Mutations in a minibinder against bacterial acyl carrier protein

The binder covered a mostly helical surface of bacterial acyl carrier protein, where hydrophobic side chains ran between a serine and a loop tryptophan, bordered by charged residues.

Target sequence: MIDPLEIETKLLDFLKREVFASAVVVTPETDLIASGFDSMSLVRVLLFIEQSYGFWIPEGEITVDALQNVRSLAATAARILNAR

Starting sequence of the 72-residue helical minibinder: NEEEEEEEEIEEFEERLGGLMPRLRERARELVGGGEEEEEEEELRKLIRRLYRIAKIFDEILESKLGEKRRQ

Co-folded model of the target and the binder:
């Protein structure tokens, strides 16, 4: 059973390190698209999740709601992982 | 045809991947577990195609959100 807060913390760290410039403030509620998150950012995140947890988020889960912010994305990933 | 158009878009997507390609190739190698080079290349193509489809879905989401400003 994976805690969504664990995934959230790892995603925030990853985004700050690999995706966003250091001047960008990223919190669990930060609007990702408004902050410059694009399709290549998503690719980096998906690869990070697969390398960290061993699964790919299904295409049907790629929605506005799931990618709204880190909290939503982490909750989506946790739900999928815990249903396996 | 649609398959040929998709392959052209995937090739363009590979160019966008750029520096991520070494990471994807390493991951493909891990997934095949030390198989032959041809198996690694096929696994890499599957991985790229998966990421392309997901990136395309997200690009459509971005276009929808941002395109609202262009309709004036």
């Amino acid at each position: 059973m994976i805690d969504p807060l664990e995934i959230e913390t790892k995603l925030l760290d990853f985004l700050k390190r690999e995706v966003f410039a250091s001047a960008v403030v990223v919190t669990p509620e930060t609007d990702l698209i408004a902050s410059g998150f694009d399709s290549m950012s998503l690719v980096r995140v998906l690869l990070f999740i697969e390398q960290s947890y061993g699964f790919w988020i299904p295409e049907g889960e790629i929605t506005v709601d799931a990618l709204q912010n880190v909290r939503s994305l982490a909750a989506t990933a946790a739900r999928i992982l815990n249903a396996r | 045809n649609e398959e040929e158009e998709e392959e052209e878009e995937i090739e363009e997507f590979e160019e966008r991947l750029g520096g991520l390609m070494p990471r994807l190739r390493e991951r493909a190698r891990e997934l095949v577990g030390g198989g032959e080079e041809e198996e690694e290349e096929e696994e890499l193509r599957k991985l790229i195609r998966r990421l392309y489809r997901i990136a395309k879905i997200f690009d459509e989401i971005l276009e929808s959100k941002l395109g609202e400003k262009r309709r004036q």

All structures and effects described here were computational predictions, not measurements. Each trial introduced two binder mutations into the best design so far, called the reference, so neither mutation could be credited alone. Mutations were carried forward only where stated.

Trial 1 combined Leu20Asp and Phe58Trp. Binder Leu20, in helix 2, lay against target Arg44, while binder Phe58, in helix 3, sat among target Ile33, Phe37, Asp38, Ser39, Leu42 and Leu67. The binder with both mutations was predicted to match the reference. The aspartate formed a salt bridge with target Arg44, and the tryptophan hydrogen-bonded to the backbone of target Phe37, but these new polar contacts brought no apparent net benefit.

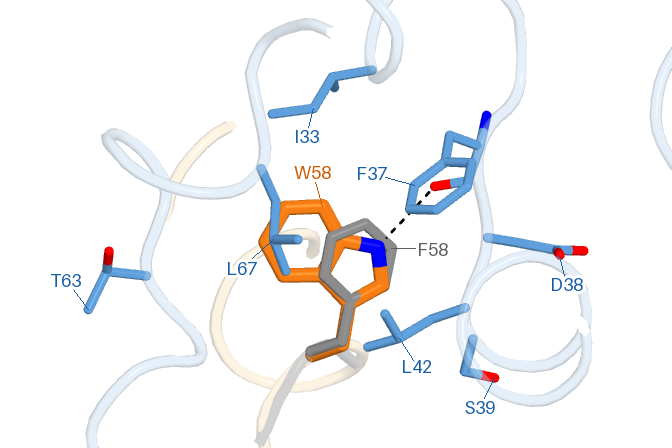
Phe58Trp is shown near target Ile33, Phe37, Ser39 and Leu42, with the old side chain gray, the new one orange and target residues blue. In every panel, a dashed line is a polar contact in that particular model; a bond that most other predictions lack is treated as absent in the text.

Trial 2 introduced Leu51Gly and Glu68Ile in helix 3. Binder Leu51 touched target Val43 and Leu46, whereas binder Glu68 had no lasting contact. Under these mutations, the computed affinity moved downward. The glycine only grazed target Val43, and binder Asp59 lost its hydrogen bond to target Ser39. Removing the side chain entirely probably cost hydrophobic packing and loosened the helix.

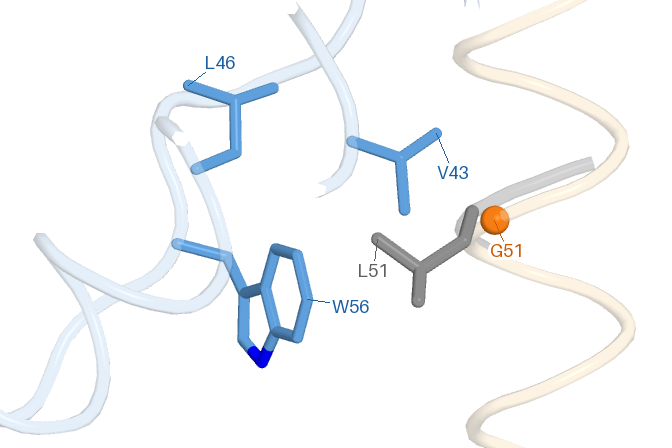
Leu51Gly is shown with target Val43, Leu46 and Trp56.

Trial 3 examined Ile57Tyr and Asp59Thr in helix 3. Binder Ile57 rested on target Glu59 and Ile62, and binder Asp59 hydrogen-bonded to target Ser39. Predicted binding was diminished. The tyrosine kept only the contact with target Ile62, and the threonine scarcely reached target Ser39. The missing hydrogen bond or a poorer fit of the ring could have been responsible.

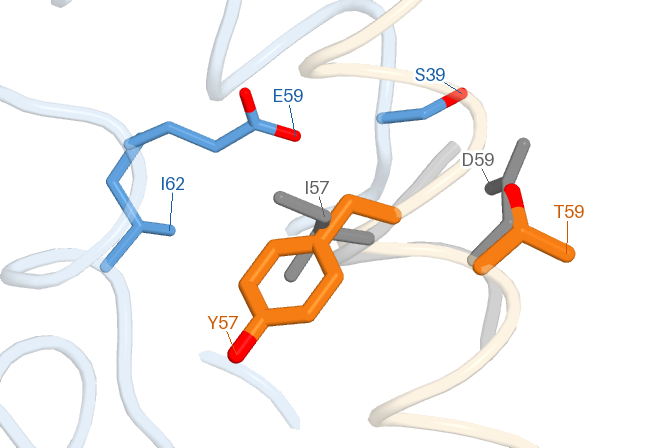
Ile57Tyr and Asp59Thr are shown with target Ser39, Glu59 and Ile62.

Trial 4 paired Leu20Gln with Ala55His. Binder Leu20 contacted target Arg44, and binder Ala55, in helix 3, just brushed target Ser39 and Val43. The variant was expected to bind less avidly than the reference. The glutamine lay against target Leu47 instead, and the histidine pressed on target Ser39, which lost its hydrogen bond to binder Arg16. Added bulk may have crowded the serine.

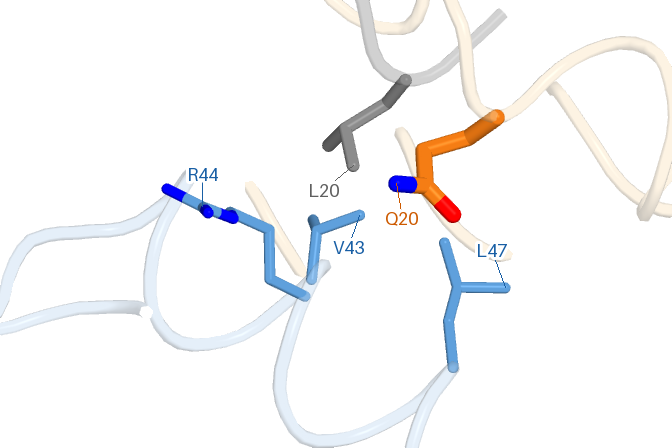
Leu20Gln is shown with target Val43, Arg44 and Leu47.

Trial 5 combined Glu15Lys, at a helix 1 position without a regular target partner, and Leu51Gly, again removing the leucine over target Val43 and Leu46. This binder was predicted to underperform the reference. The lysine found no partner, and the bond between binder Asp59 and target Ser39 disappeared again. Two similar results with different accompanying mutations pointed to the glycine as the likely cause.

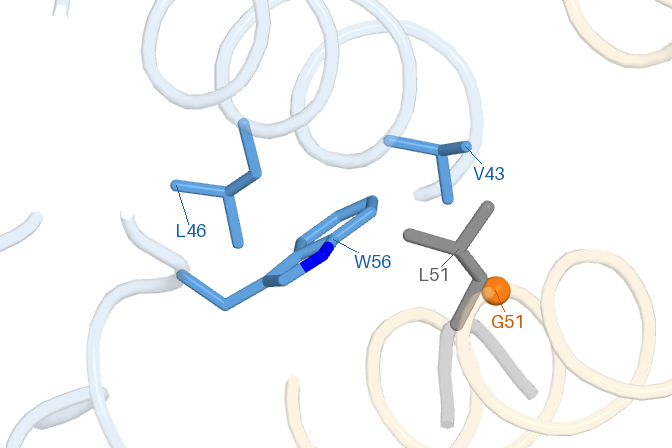
Leu51Gly is shown beside target Val43, Leu46 and Trp56.

Trial 6 introduced Arg16Asp and Leu17Lys in helix 1. Both original residues touched target Met40, and the arginine also hydrogen-bonded to target Ser39. Under this pair, the modelled affinity fell sharply. Neither new residue held a contact, and the binder shifted, with its Leu24 leaving target Leu47 for Met40 and Val43. A short acid and a charged lysine probably made poor cover for the hydrophobic methionine.

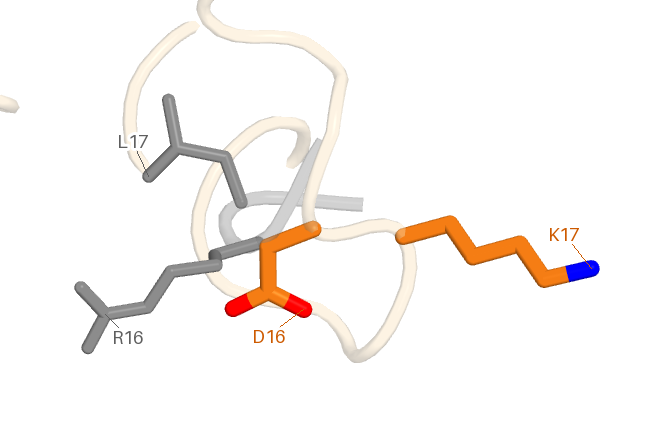
Arg16Asp and Leu17Lys are shown with the old binder laid onto the new pose and no target residue near enough to draw.

Trial 7 examined Leu47Ile and Arg50Ser, at two helix 3 positions that leaned on target Trp56. Computed binding was essentially unaffected. The isoleucine still met the tryptophan, while the serine did not, suggesting that the arginine's contact was dispensable in this setting.

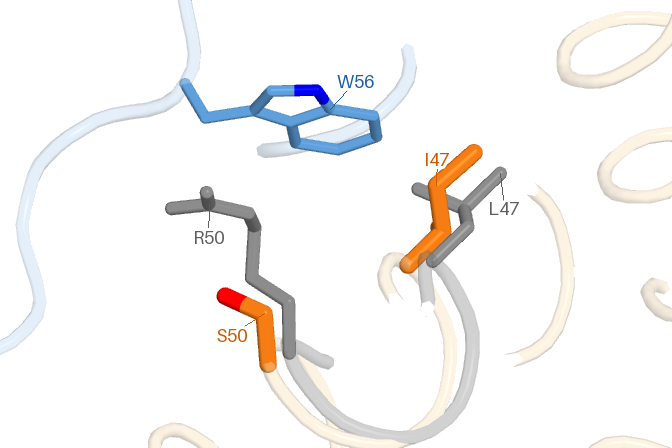
Leu47Ile and Arg50Ser are shown with target Trp56.

Trial 8 combined Ile54Ser and Phe58Tyr in helix 3. Binder Ile54 touched target Leu42, Leu46, Glu59 and Ile62, and binder Phe58 occupied the pocket beside target Phe37. The variant was predicted to bind more avidly and became the reference. The tyrosine preserved most of the ring's packing and hydrogen-bonded to the backbone of target Phe37, while the serine made only faint contacts. A hydroxyl plausibly suited the pocket's polar edge. However, tryptophan had bonded to the same backbone without a gain in trial 1, so ring size or reduced bulk at binder position 54 may also have mattered.

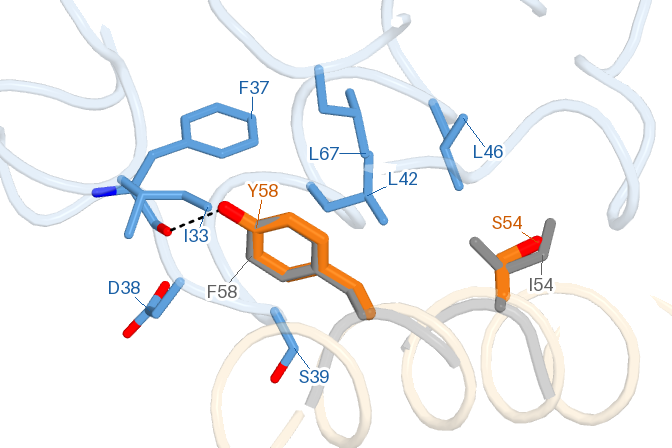
Phe58Tyr and Ile54Ser are shown with target Ile33, Phe37, Asp38, Ser39, Leu42, Leu46 and Leu67.

Trial 9 introduced Leu20Ile and Leu51Ala. Binder Leu20 touched target Arg44, and binder Leu51 now reached target Val43, Leu46, Leu47 and Trp56. The binder with these mutations was predicted to outbind the reference, and both were carried forward. The isoleucine spanned target Met40, Val43 and Arg44, the alanine retained target Val43 and Trp56, and binder Ser54 gained a hydrogen bond to that tryptophan. Alanine, which unlike glycine favors a helix and offers a methyl group, may have allowed a closer fit.

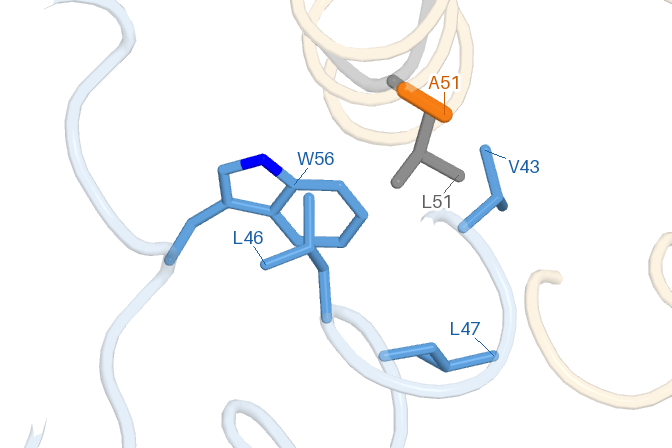
Leu51Ala is shown with target Val43, Leu46, Leu47 and Trp56.

Trial 10 paired Leu24Thr with Arg50Ile. Binder Leu24, in helix 2, lay on target Leu47, and binder Arg50 on target Trp56. Under these mutations, the predicted affinity dropped steeply. The isoleucine maintained the tryptophan contact, but the threonine hardly reached target Leu47. Since binder position 50 had accepted serine, the broken leucine pairing seemed the likelier cause, although harm from the branched isoleucine was not excluded.

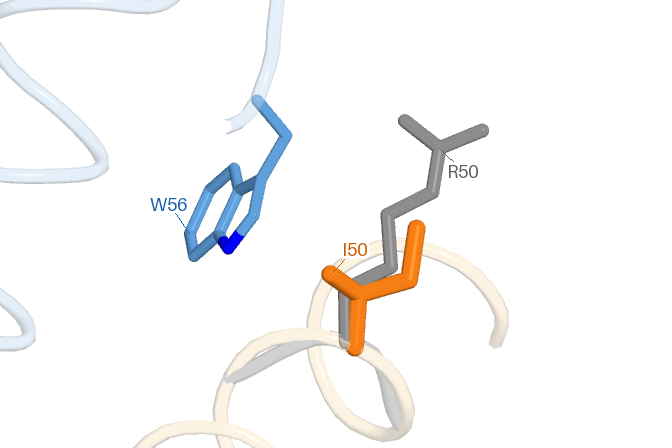
Arg50Ile is shown with target Trp56.

Trial 11 examined Asp59Asn and Lys65Glu in helix 3. Binder Asp59 hydrogen-bonded to target Ser39, and binder Lys65 lay along target Ile33. Modelled binding was about unchanged. Both contacts survived, although binder Arg16 lost its bond to the serine. Neither position appeared to need its original charge, probably because an amide can also bond to a hydroxyl and glutamate also has a short nonpolar stem.

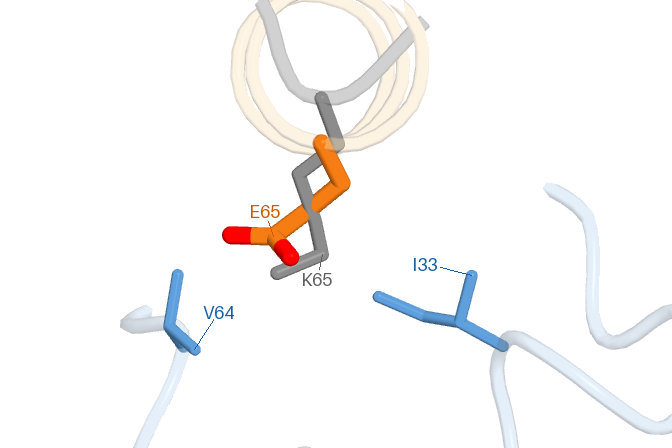
Lys65Glu is shown with target Ile33 and Val64.

Trial 12 combined Ala55Leu and Ile61Met in helix 3. Binder Ala55 lightly touched target Ser39, Met40 and Val43, and binder Ile61 met target Thr63. The variant was expected to bind far less avidly than the reference. The leucine pressed against target Ser39 and Val43, and the methionine added target Val64, but binder Arg16 lost its bond to target Ser39 and binder Arg27 left target Leu47. As with histidine earlier, bulk at binder position 55 may have wedged the surfaces apart.

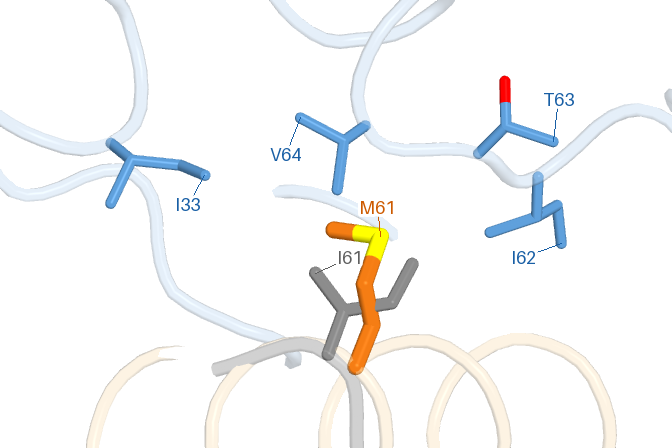
Ile61Met is shown with target Ile33, Ile62, Thr63 and Val64.

Trial 13 introduced Arg27Phe and Arg50Lys. Binder Arg27, in helix 2, lay across target Leu47, Glu50 and Gln51 and formed a salt bridge with the glutamate, while binder Arg50 touched target Trp56. This binder roughly matched the reference in predicted affinity. The phenylalanine covered the same residues, and the lysine kept the tryptophan contact while taking over the salt bridge, which may have compensated for the lost arginine.

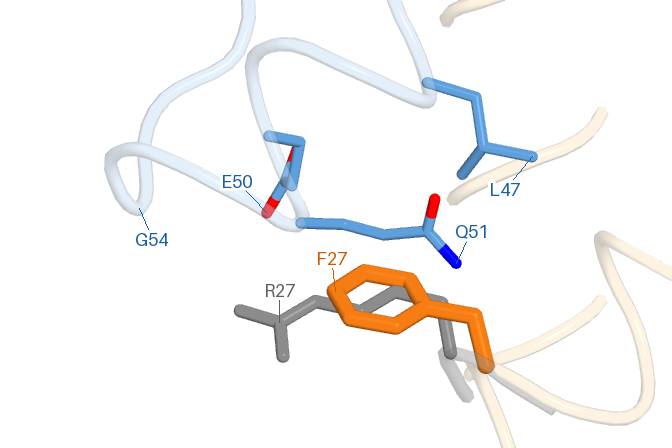
Arg27Phe is shown with target Leu47, Glu50, Gln51 and Gly54.

Trial 14 paired Ala51Leu with Leu62Met in helix 3. Binder Ala51 contacted target Val43 and Trp56, and binder Leu62 touched target Ile33. Under these mutations, the computed affinity moved downward. The methionine kept its partner and the restored leucine added target Leu46, but binder Arg27 lost its packing against target Leu47, Glu50 and Gln51. This supported the inference that alanine let helix 2 settle closer than leucine did.

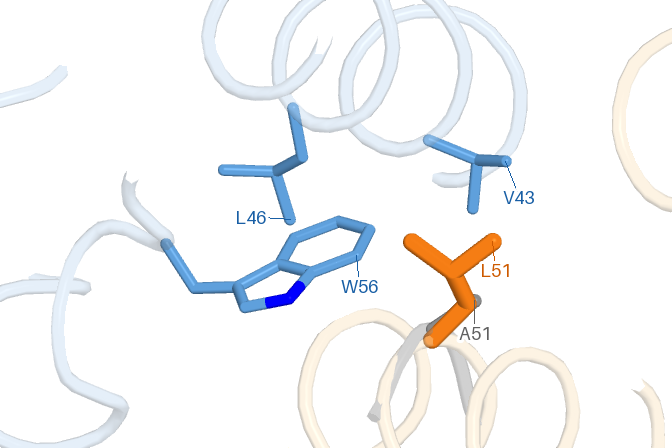
Ala51Leu is shown with target Val43, Leu46 and Trp56.

Trial 15 examined Tyr58Asn and Lys65Arg. Binder Tyr58 filled its pocket and bonded to the backbone of target Phe37, while binder Lys65 touched target Ile33. Predicted binding was diminished. The asparagine hydrogen-bonded to target Ser39 but gave up target Phe37, Asp38 and Leu67, and the arginine added a salt bridge to target Asp31. The new polar contacts apparently could not replace an aromatic ring.

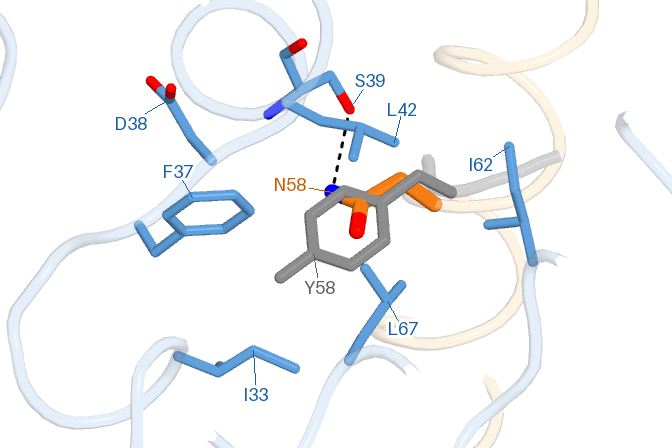
Tyr58Asn is shown with target Phe37, Asp38, Ser39, Leu42 and Leu67.

Trial 16 combined Phe13His and Ile20Tyr. Binder Phe13, in helix 1, touched target Met40, and binder Ile20 covered target Met40, Val43 and Arg44. The variant was predicted to bind much less avidly than the reference. The histidine made only glancing contacts, and the tyrosine lay on target Arg44 and Leu47. Both positions thus loosened their hold on target Met40, a plausible cause that echoed trial 6.

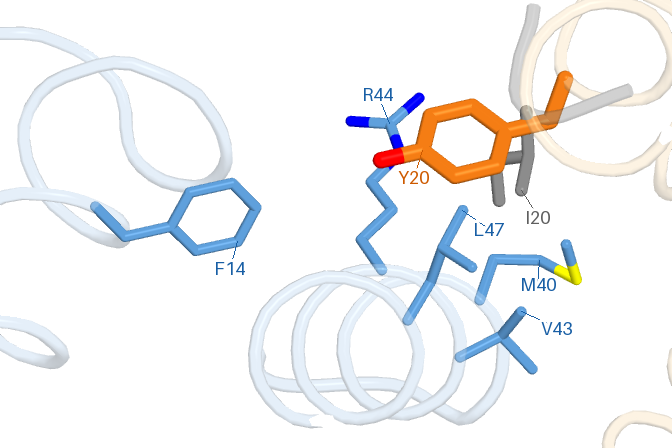
Ile20Tyr is shown with target Phe14, Met40, Val43, Arg44 and Leu47.

Trial 17 introduced Arg50His and Ile61Phe, replacing residues that touched target Trp56 and Thr63, respectively. The binder with this pair was predicted to underperform the reference. The histidine stayed on target Trp56, and the phenylalanine reached target Ile62, Thr63 and Val64. The contacts did not explain the decline.

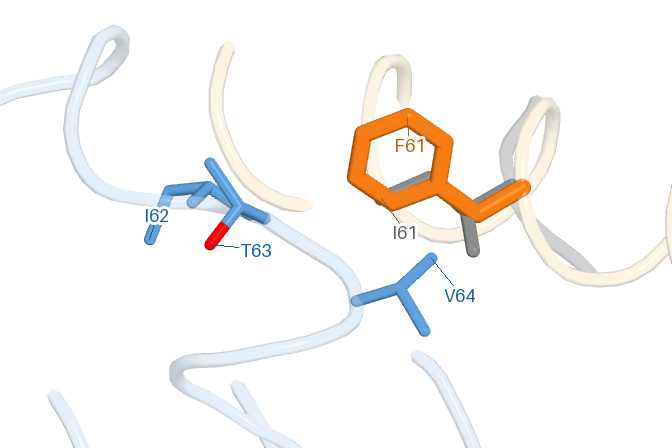
Ile61Phe is shown with target Ile62, Thr63 and Val64.

The best design overall came from trial 9 and carried Leu20Ile, Leu51Ala, Ile54Ser and Phe58Tyr. Its predicted binding was far better than that of the starting design, and its interface was modelled with confidence.

Final sequence: NEEEEEEEEIEEFEERLGGIMPRLRERARELVGGGEEEEEEEELRKLIRRAYRSAKIYDEILESKLGEKRRQ

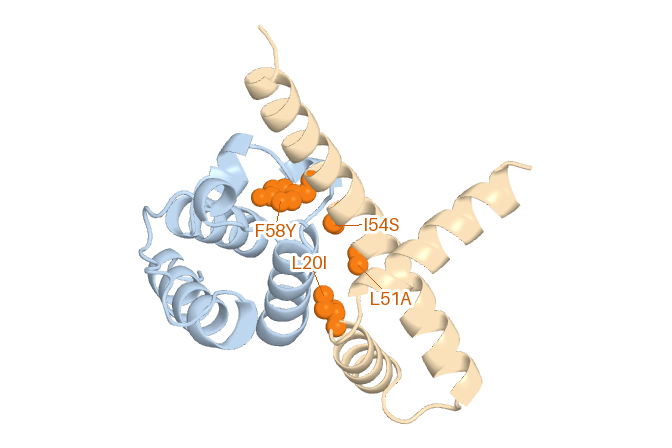
The whole final complex is shown with the target pale blue, the binder pale orange and the side chains that differ from the start as orange spheres.

Taken together, the predictions favored an aromatic ring at binder position 58, with tyrosine in the best design packing against target Leu42 and Leu67 and bonding to the Phe37 backbone. They also favored nonpolar cover for target Met40, Val43 and Leu47 from binder Phe13, Ile20, Leu24 and the stem of Arg16. Helix 3 fared best with small residues facing the target, namely alanine at 51 and 55 and serine at 54, and with aspartate or asparagine at 59 to bond to target Ser39. Binder positions 27, 50 and 65 accepted some substitutions.

Within the limits of paired mutations, the predictions argued against glycine at binder position 51, bulk at 55, loss of the ring at 58, and polar replacements that uncovered target Met40 or Leu47. Variants with tyrosine at binder position 57, or methionine or phenylalanine at 61, also fared worse, and added salt bridges did not reliably improve predicted binding.